Student: The target is a DUF2004 domain-containing protein from Gemella morbillorum: MTTLWYDSGYEFKVGVLDTFAEFLRNSENYFEKAKEALKCYLKEDDQYIVFHEEELELDISDEICEFVKQMKVELISLWAGENFISVDFMINPEESDQILCVKFNDGLEVESIDWES

The starting antibody Fv, numbered sequentially along each chain, is: VH: QVQLVQSGAEVKKPGASVKVSCKASGYTSKYARTQWVRQAPGQGLEWMGEIKQHKDIPEYTENFKDRVTMTRDTSTSTVYMELSSLRSEDTAVYYCARTQRDRETKELFDVWGQGTLVTVSS VL: DIQMTQSPSSLSASVGDRVTITCGASENIIFFLNWYQQKPGKAPKLLIYGASSLMDGVPSRFSGSGSGTDFTLTISSLQPEDFATYYCQNRYSYPYTFGQGTKVEIK

In silico complex, binder last:
């Protein structure tokens, strides 16, 4: 699902809309960039994996590359006023509400990853 | 609280090998990664490689890969770093380190061993 | 290999000064950068991970910023216990190289 966010009375800038269009046109490429960053994130902090394995007892891969390969894109949010894009990744949206949110800056580079619930 | 305790100082001759141990006490995640970092006297930090708690395949810095072997013994929660064909420039303090979250508090902790001085002299 | 270049190599400062240390990566490392503090005879201590995330127990006068290739460690008001050597480290891809270090000395 893709959602566009803007404030009432916001004047859309051509550069911002061009950035969103580029992202959506090449979304699979940007999803792969996000997944590379997610692998690095999970190497540094494995708690998202541990939570799903130990507390929710889900049958998921214990290998980071395979874990990230199985993650699903659930939401793309386009933030016009702030000029950024976020992508919500989930390992099992049917049984878990836990999100790894990957934020892209206005240069379409990964800027942050946050665990949201 | 997790602690990393390393084996004691060693004096070696050129051409010998040294094997440094790093024993973890406390909880260890199966995804935990133990890195090895060395520091020659008066010099900066040099990353040597790392080994995962649940896998046998370590990653090494290219210039060490022909001389370094990292192994683990899961039954004793110990990792090992062995450096062969020692030279005088291998004289350094060798550290093991890992970053780990506490299971109860969820706080991230950075844990370093106390360091092992290896002196290579003829 | 990703090379990490710190600037300056050393600096002298007084208690209360604002101190800024930079770290440049030879390739885009996104935000996968750590900052360490090391005092003589001791193991390094992780201050900041992910370029800007402060470790628990680290004083709020320490901050990190930057992304991509250019990163900064800032100490807003230098304290006596902050005289040490500081290292950045690439955490994006193997090998996880360190910068050469920045020694912060008392003026």
């Amino acid at each position: 699902m893709t959602t566009l966010w803007y404030d009432s009375g916001y004047e859309f800038k051509v550069g911002v809309l061009d950035t969103f269009a580029e992202f959506l046109r090449n979304s699979e490429n940007y999803f792969e960039k996000a997944k590379e960053a997610l692998k690095c994130y999970l190497k540094e902090d494995d708690q998202y994996i541990v939570f799903h394995e130990e507390e929710l007892e889900l049958d998921i891969s214990d290998e980071i590359c395979e874990f990230v390969k199985q993650m699903k894109v659930e939401l793309i949010s386009l933030w016009a006023g702030e000029n950024f894009i976020s992508v919500d990744f989930m390992i099992n949206p049917e049984e878990s509400d836990q999100i790894l949110c990957v934020k892209f800056n206005d240069g379409l580079e990964v800027e942050s990853i946050d665990w949201e619930s | 609280q997790v602690q990393l305790v390393q084996s004691g100082a060693e004096v070696k001759k050129p051409g010998a090998s040294v094997k440094v141990s790093c024993k973890a006490s406390g909880y260890t995640s199966k995804y935990a990664r133990t890195q090895w970092v060395r520091q020659a006297p008066g010099q900066g930090l040099e990353w040597m490689g790392e080994i995962k708690q649940h896998k046998d395949i370590p990653e090494y810095t290219e210039n060490f890969k022909d001389r370094v072997t990292m192994t683990r013994d899961t039954s004793t929660s110990t990792v090992y770093m062995e450096l062969s064909s020692l030279r005088s420039e291998d004289t350094a303090v060798y550290y093991c380190a890992r970053t780990q979250r506490d299971r109860e508090t969820k706080e991230l902790f950075d844990v370093w061993g106390q360091g092992t001085l290896v002196t290579v002299s003829s | 290999d990703i090379q990490m270049t710190q600037s300056p190599s050393s600096l002298s400062a007084s208690v209360g000064d604002r101190v800024t240390i930079t770290c440049g990566a030879s390739e885009n490392i996104i935000f996968f950068l750590n900052w360490y503090q090391q005092k003589p005879g001791k193991a390094p201590k992780l201050l900041i991970y992910g370029a800007s995330s402060l470790m628990d127990g680290v004083p709020s006068r320490f901050s990190g910023s930057g992304s991509g290739t250019d990163f900064t460690l800032t100490i807003s008001s230098l304290q006596p216990e902050d005289f040490a050597t500081y290292y950045c480290q690439n955490r994006y891809s193997y090998p996880y190289t360190f910068g050469q270090g920045t020694k912060v000395e008392i003026k």

Tutor: Every structure and binding outcome here is a prediction from modelling, not a measurement.

Student: What comes of changing VH tyrosine 31 to proline and VH arginine 103 to tryptophan?

Tutor: Improvement, predicted to be large, so this becomes the template. VH Trp103 in CDR-H3 lies against target Phe51, Glu55 and Trp115, where arginine had no steady contact. VH Pro31 gives up tyrosine's contacts with target Asp46, Ile49, Val50 and Asp62, and the pose shifts. Aromatic packing plausibly helps, but neither edit is tested alone.

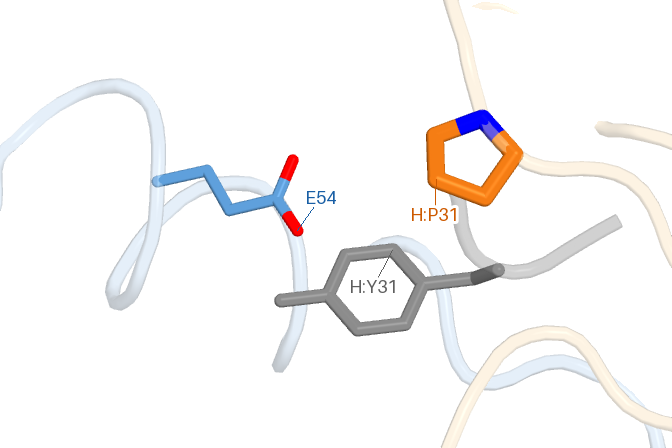
VH tyrosine 31 to proline near target Glu54, old binder overlaid on the new pose, with the old side chain gray, the new orange and target residues blue. Dashes in these pictures mark polar contacts in a single prediction; some don't hold up in repeat predictions, and the text doesn't count them.

Student: Does VL phenylalanine 31 to leucine with VL arginine 91 to leucine improve binding?

Tutor: No, predicted binding worsens, and the template stays. VL Leu31 still touches target Val110, Glu111 and Ser112 but misses Ile113. VL Leu91 rests against target Glu44 without arginine's salt bridge. Either loss could matter.

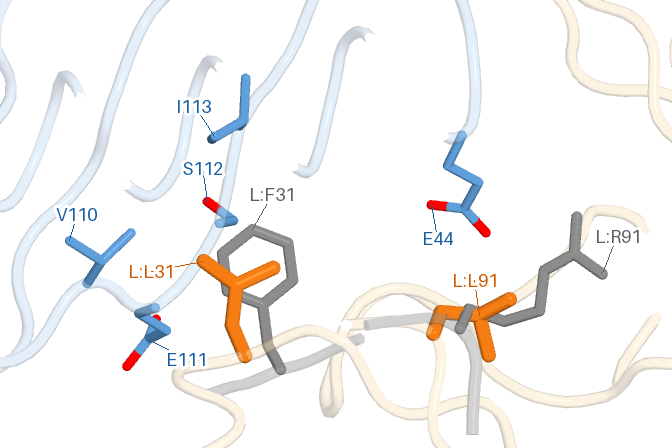
VL phenylalanine 31 and arginine 91, each changed to leucine, with target Glu44 and Val110 through Ile113.

Student: Summarise the effect of VH arginine 33 to threonine with VH glutamine 53 to threonine.

Tutor: Enhanced binding is predicted, and both edits join the template. The shorter side chains surrender hydrogen bonds to target Gln47 and the backbone of Lys43 and Glu44, while VH Lys52 gains one to that Lys43 backbone. They may make room for this lysine, though their separate contributions are unknown.

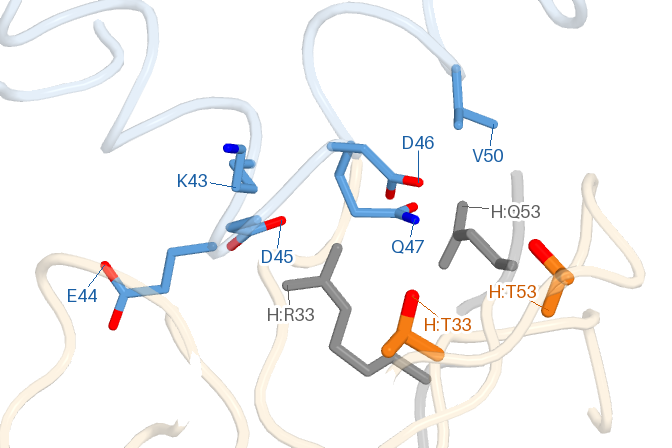
VH arginine 33 and glutamine 53, each changed to threonine, with target Lys43 through Gln47 and Val50.

Student: Would VL arginine 91 to lysine disrupt binding?

Tutor: No, modelled binding looks undisturbed, and the template keeps arginine. Lysine touches target Glu44 without the salt bridge, while VH Lys55 gains one to target Asp62. The original bridge may be dispensable, or the new one may compensate.

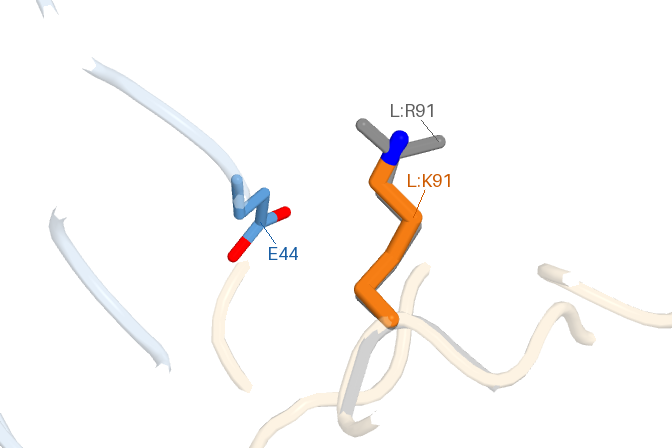
VL arginine 91 to lysine beside target Glu44.

Student: Take VL phenylalanine 31 to aspartate with VL asparagine 34 to leucine. Would skipping it mean missing a better binder?

Tutor: No, drop it; predicted binding falls sharply. VL Asp31 loses the whole target stretch from Val110 to Ile113, VL Leu34 loses a glancing contact with target Glu44, and the pose shifts. A carboxylate probably suits that hydrophobic and acidic stretch poorly, although both edits may contribute.

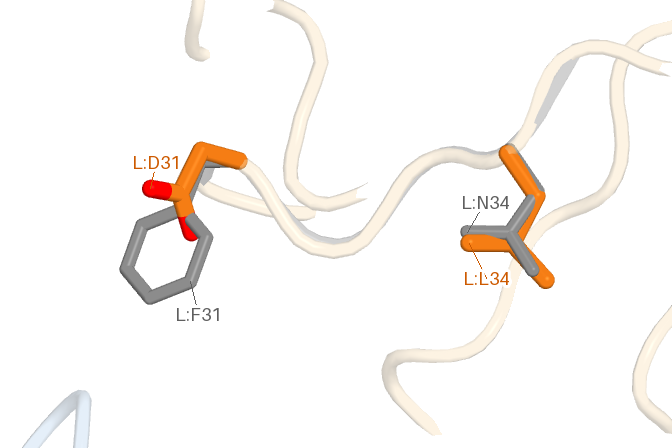
VL phenylalanine 31 to aspartate and asparagine 34 to leucine, old binder overlaid on the new pose.

Student: Would ordering VH proline 58 to threonine give me a better binder?

Tutor: Yes, a better one is predicted, and it becomes the template. Neither residue steadily contacts the target. Nearby, VH His54 gains a hydrogen bond and VH Lys55 a salt bridge, both to target Glu53. Removing proline's backbone constraint may let CDR-H2 settle against this acidic surface.

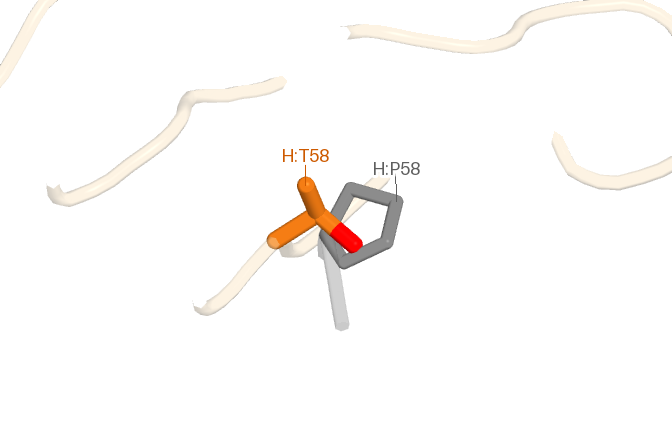
VH proline 58 to threonine, with no target residue close enough to draw.

Student: What is your verdict on VL phenylalanine 32 to tyrosine?

Tutor: Decline, and a steep one in the predictions. The ring still meets target Cys40 and Tyr41 and adds a hydrogen bond to the Ala37 backbone, but VL Ile30 loses target Val110. Accommodating the hydroxyl may displace CDR-L1, costing more than the bond returns.

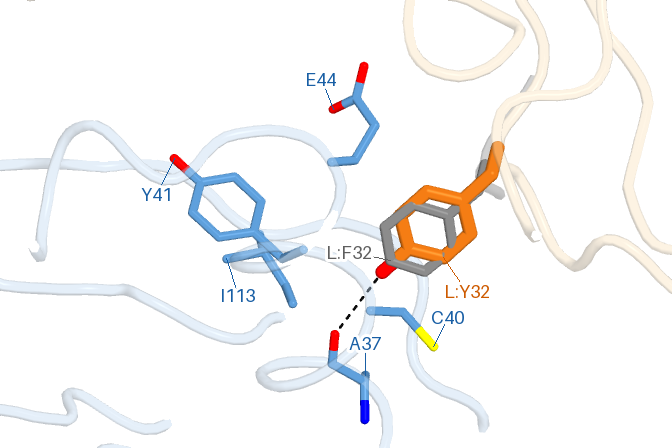
VL phenylalanine 32 to tyrosine near target Ala37, Cys40 and Tyr41.

Student: Does VL phenylalanine 32 to tyrosine improve binding when paired with VL tyrosine 96 to leucine?

Tutor: No, computed binding is far worse than the template's. VL Tyr32 now bonds to the target's Tyr41 backbone, and VL Leu96 loses faint contacts with target Lys43 and Glu44. Two CDR-H2 hydrogen bonds disappear, and VL Ile30 again loses target Val110, consistent with a poorly tolerated hydroxyl.

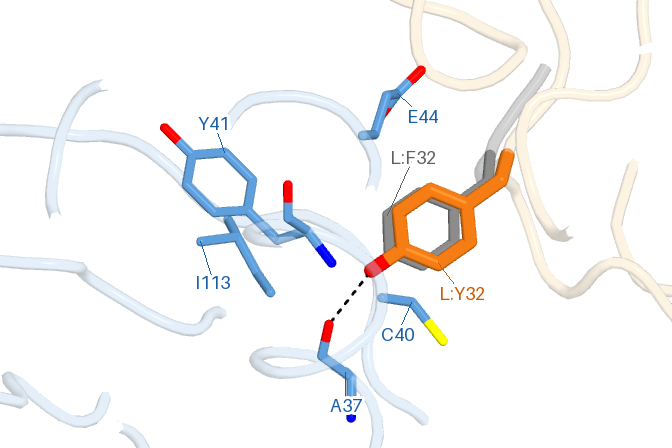
VL phenylalanine 32 to tyrosine in the paired variant, near target Ala37, Cys40 and Tyr41.

Student: How would you sum up VH lysine 52 to leucine?

Tutor: Reduced binding is expected. Leucine's side chain cannot replace lysine's hydrogen bond to the target's Lys43 backbone. VH His54 also loses target Glu54, and VH Lys55 its bridge to target Glu53, suggesting that VH Lys52 steadies the loop.

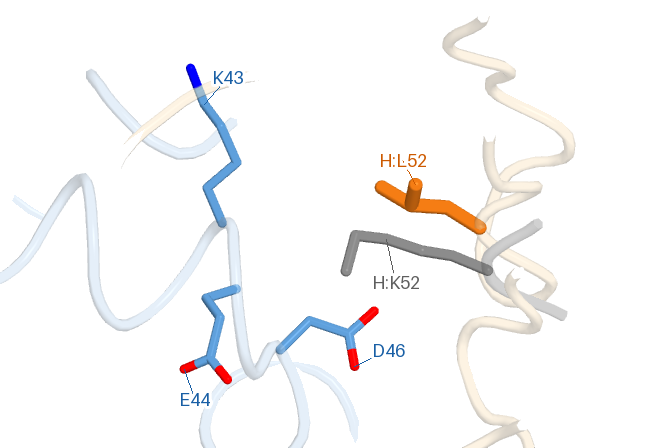
VH lysine 52 to leucine near target Lys43, Glu44 and Asp46.

Student: Would VH lysine 55 to glutamate with VH arginine 101 to tyrosine disrupt binding?

Tutor: Yes, severe disruption is predicted. The variant cannot be placed reliably, so its contacts are unknown. In the template, VH Lys55 forms salt bridges with target Glu53 and Asp62, and VH Arg101 with target Asp45. Removing two positive charges and adding a negative one probably mismatches this acidic face.

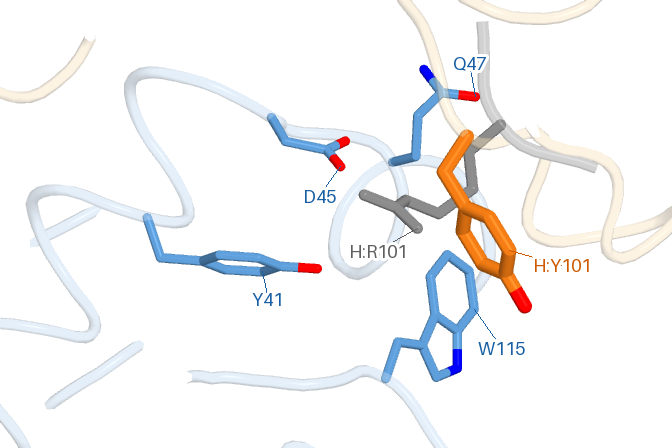
VH arginine 101 to tyrosine, overlaid on the template's pose, with target Tyr41, Asp45, Gln47 and Trp115.

Student: Would skipping VH tryptophan 103 to isoleucine with VH lysine 106 to leucine cost me a better binder?

Tutor: No, leave it out; modelled binding declines. VH Ile103 keeps target Phe51 and Glu55 but loses Val50, Trp115 and a hydrogen bond to Gln47. VH Leu106 touches target Trp115 and Glu116 but lacks lysine's hydrogen bond to Gln98. Either edit could be responsible.

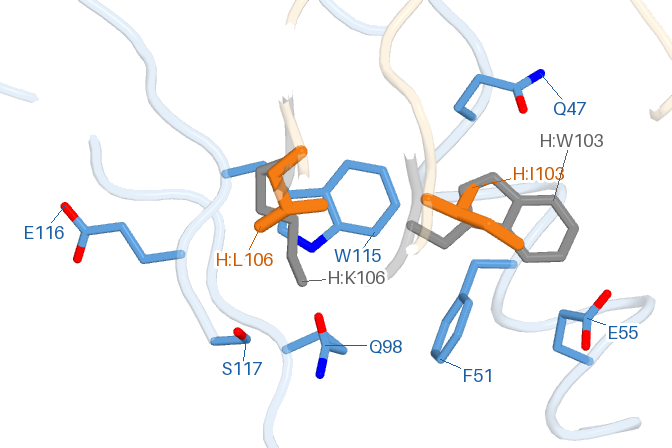
VH tryptophan 103 to isoleucine and lysine 106 to leucine, near target Phe51, Glu55, Gln98 and Trp115.

Student: Would I get a better binder by ordering VH tryptophan 103 to leucine?

Tutor: No, a worse one is predicted. Leucine reaches target Phe51 and Trp115 but loses Val50, Glu55 and the Gln47 hydrogen bond. This single edit suggests that hydrophobicity alone cannot replace tryptophan's broad ring and hydrogen-bonding ability.

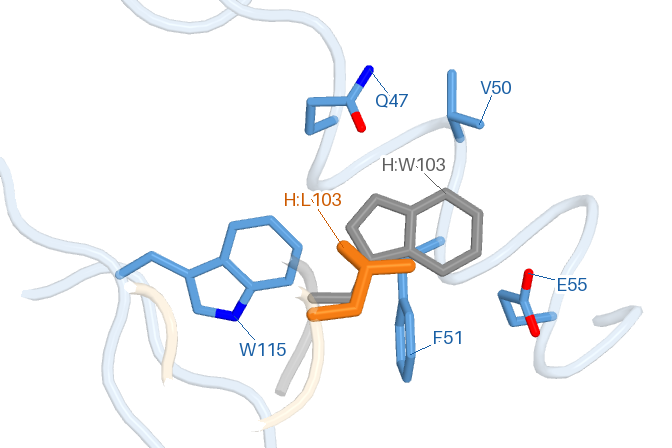
VH tryptophan 103 to leucine among target Gln47, Val50, Phe51, Glu55 and Trp115.

Student: Give me a verdict on VL phenylalanine 31 to histidine with VL tyrosine 92 to arginine.

Tutor: Decline, computed to be large, with no trustworthy pose to inspect. In the template, VL Phe31 covers target Val110 through Ile113, and VL Tyr92 rests on target Cys40. More polar replacements may suit these patches poorly, but their effects cannot be separated.

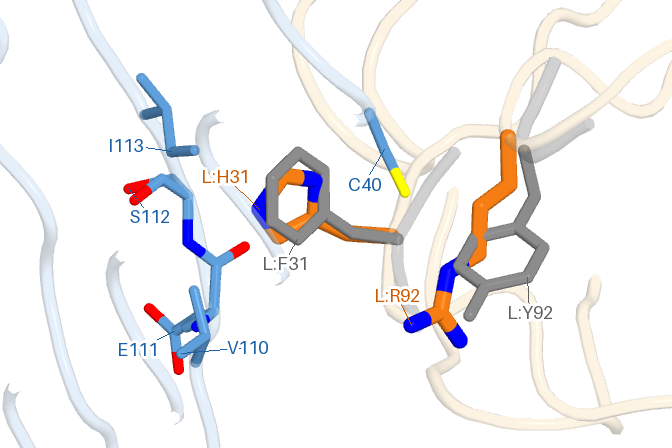
VL phenylalanine 31 to histidine and tyrosine 92 to arginine, overlaid on the template's pose, with target Cys40 and Val110 through Ile113.

Student: Does VH leucine 108 to serine improve binding?

Tutor: No, predicted binding is much worse. Leucine only grazes target Asp45 and serine makes no steady contact, which hardly explains the drop. However, VH Arg101 loses its bridge to target Asp45 and its contact with Gln47, so leucine may support CDR-H3's shape.

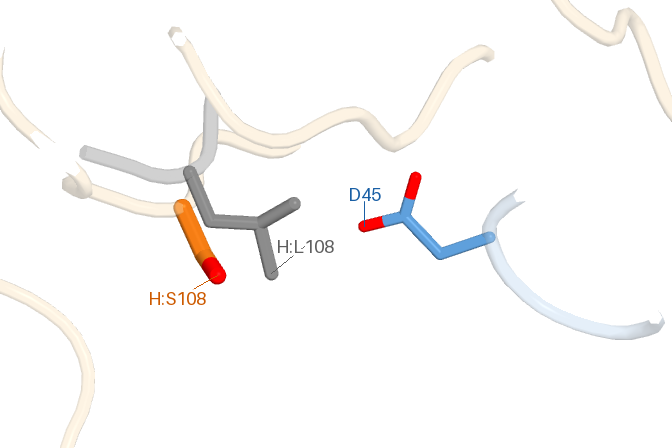
VH leucine 108 to serine near target Asp45.

Student: Which design comes out best?

Tutor: The template carrying five VH edits: tyrosine 31 to proline, arginine 103 to tryptophan, and arginine 33, glutamine 53 and proline 58 each to threonine. It has a confidently modelled interface and is predicted to bind far better than the start: VH: QVQLVQSGAEVKKPGASVKVSCKASGYTSKPATTQWVRQAPGQGLEWMGEIKTHKDITEYTENFKDRVTMTRDTSTSTVYMELSSLRSEDTAVYYCARTQRDWETKELFDVWGQGTLVTVSS VL: DIQMTQSPSSLSASVGDRVTITCGASENIIFFLNWYQQKPGKAPKLLIYGASSLMDGVPSRFSGSGSGTDFTLTISSLQPEDFATYYCQNRYSYPYTFGQGTKVEIK

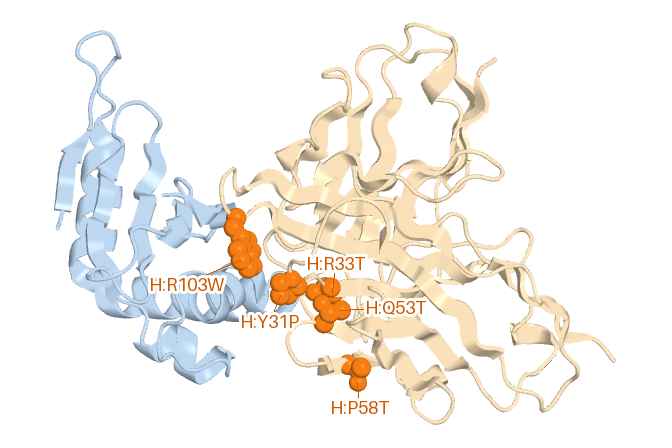
The final complex, target pale blue and binder pale orange, with side chains that differ from the start as orange spheres.

Student: What does this target want from a binder?

Tutor: The predictions favor positive charges facing its acidic residues, as with VH Lys55 and Arg101, and a hydrogen-bond donor at VH 52. They favor aromatic packing too: VH Trp103 against target Phe51 and Trp115, VL Phe31 along target Val110 through Ile113, and VL Phe32 against target Cys40 and Tyr41. VH Thr58 and Leu108 seem to help indirectly, the threonines at VH 33 and 53 are favored as a pair, and VL 91 accepts arginine or lysine.

They disfavor tyrosine at VL 32, smaller aliphatic residues at VH 103 and serine at VH 108. Replacing VL Phe31 or removing the charges at VH 55 and 101 also looks costly, though that evidence comes only from paired edits.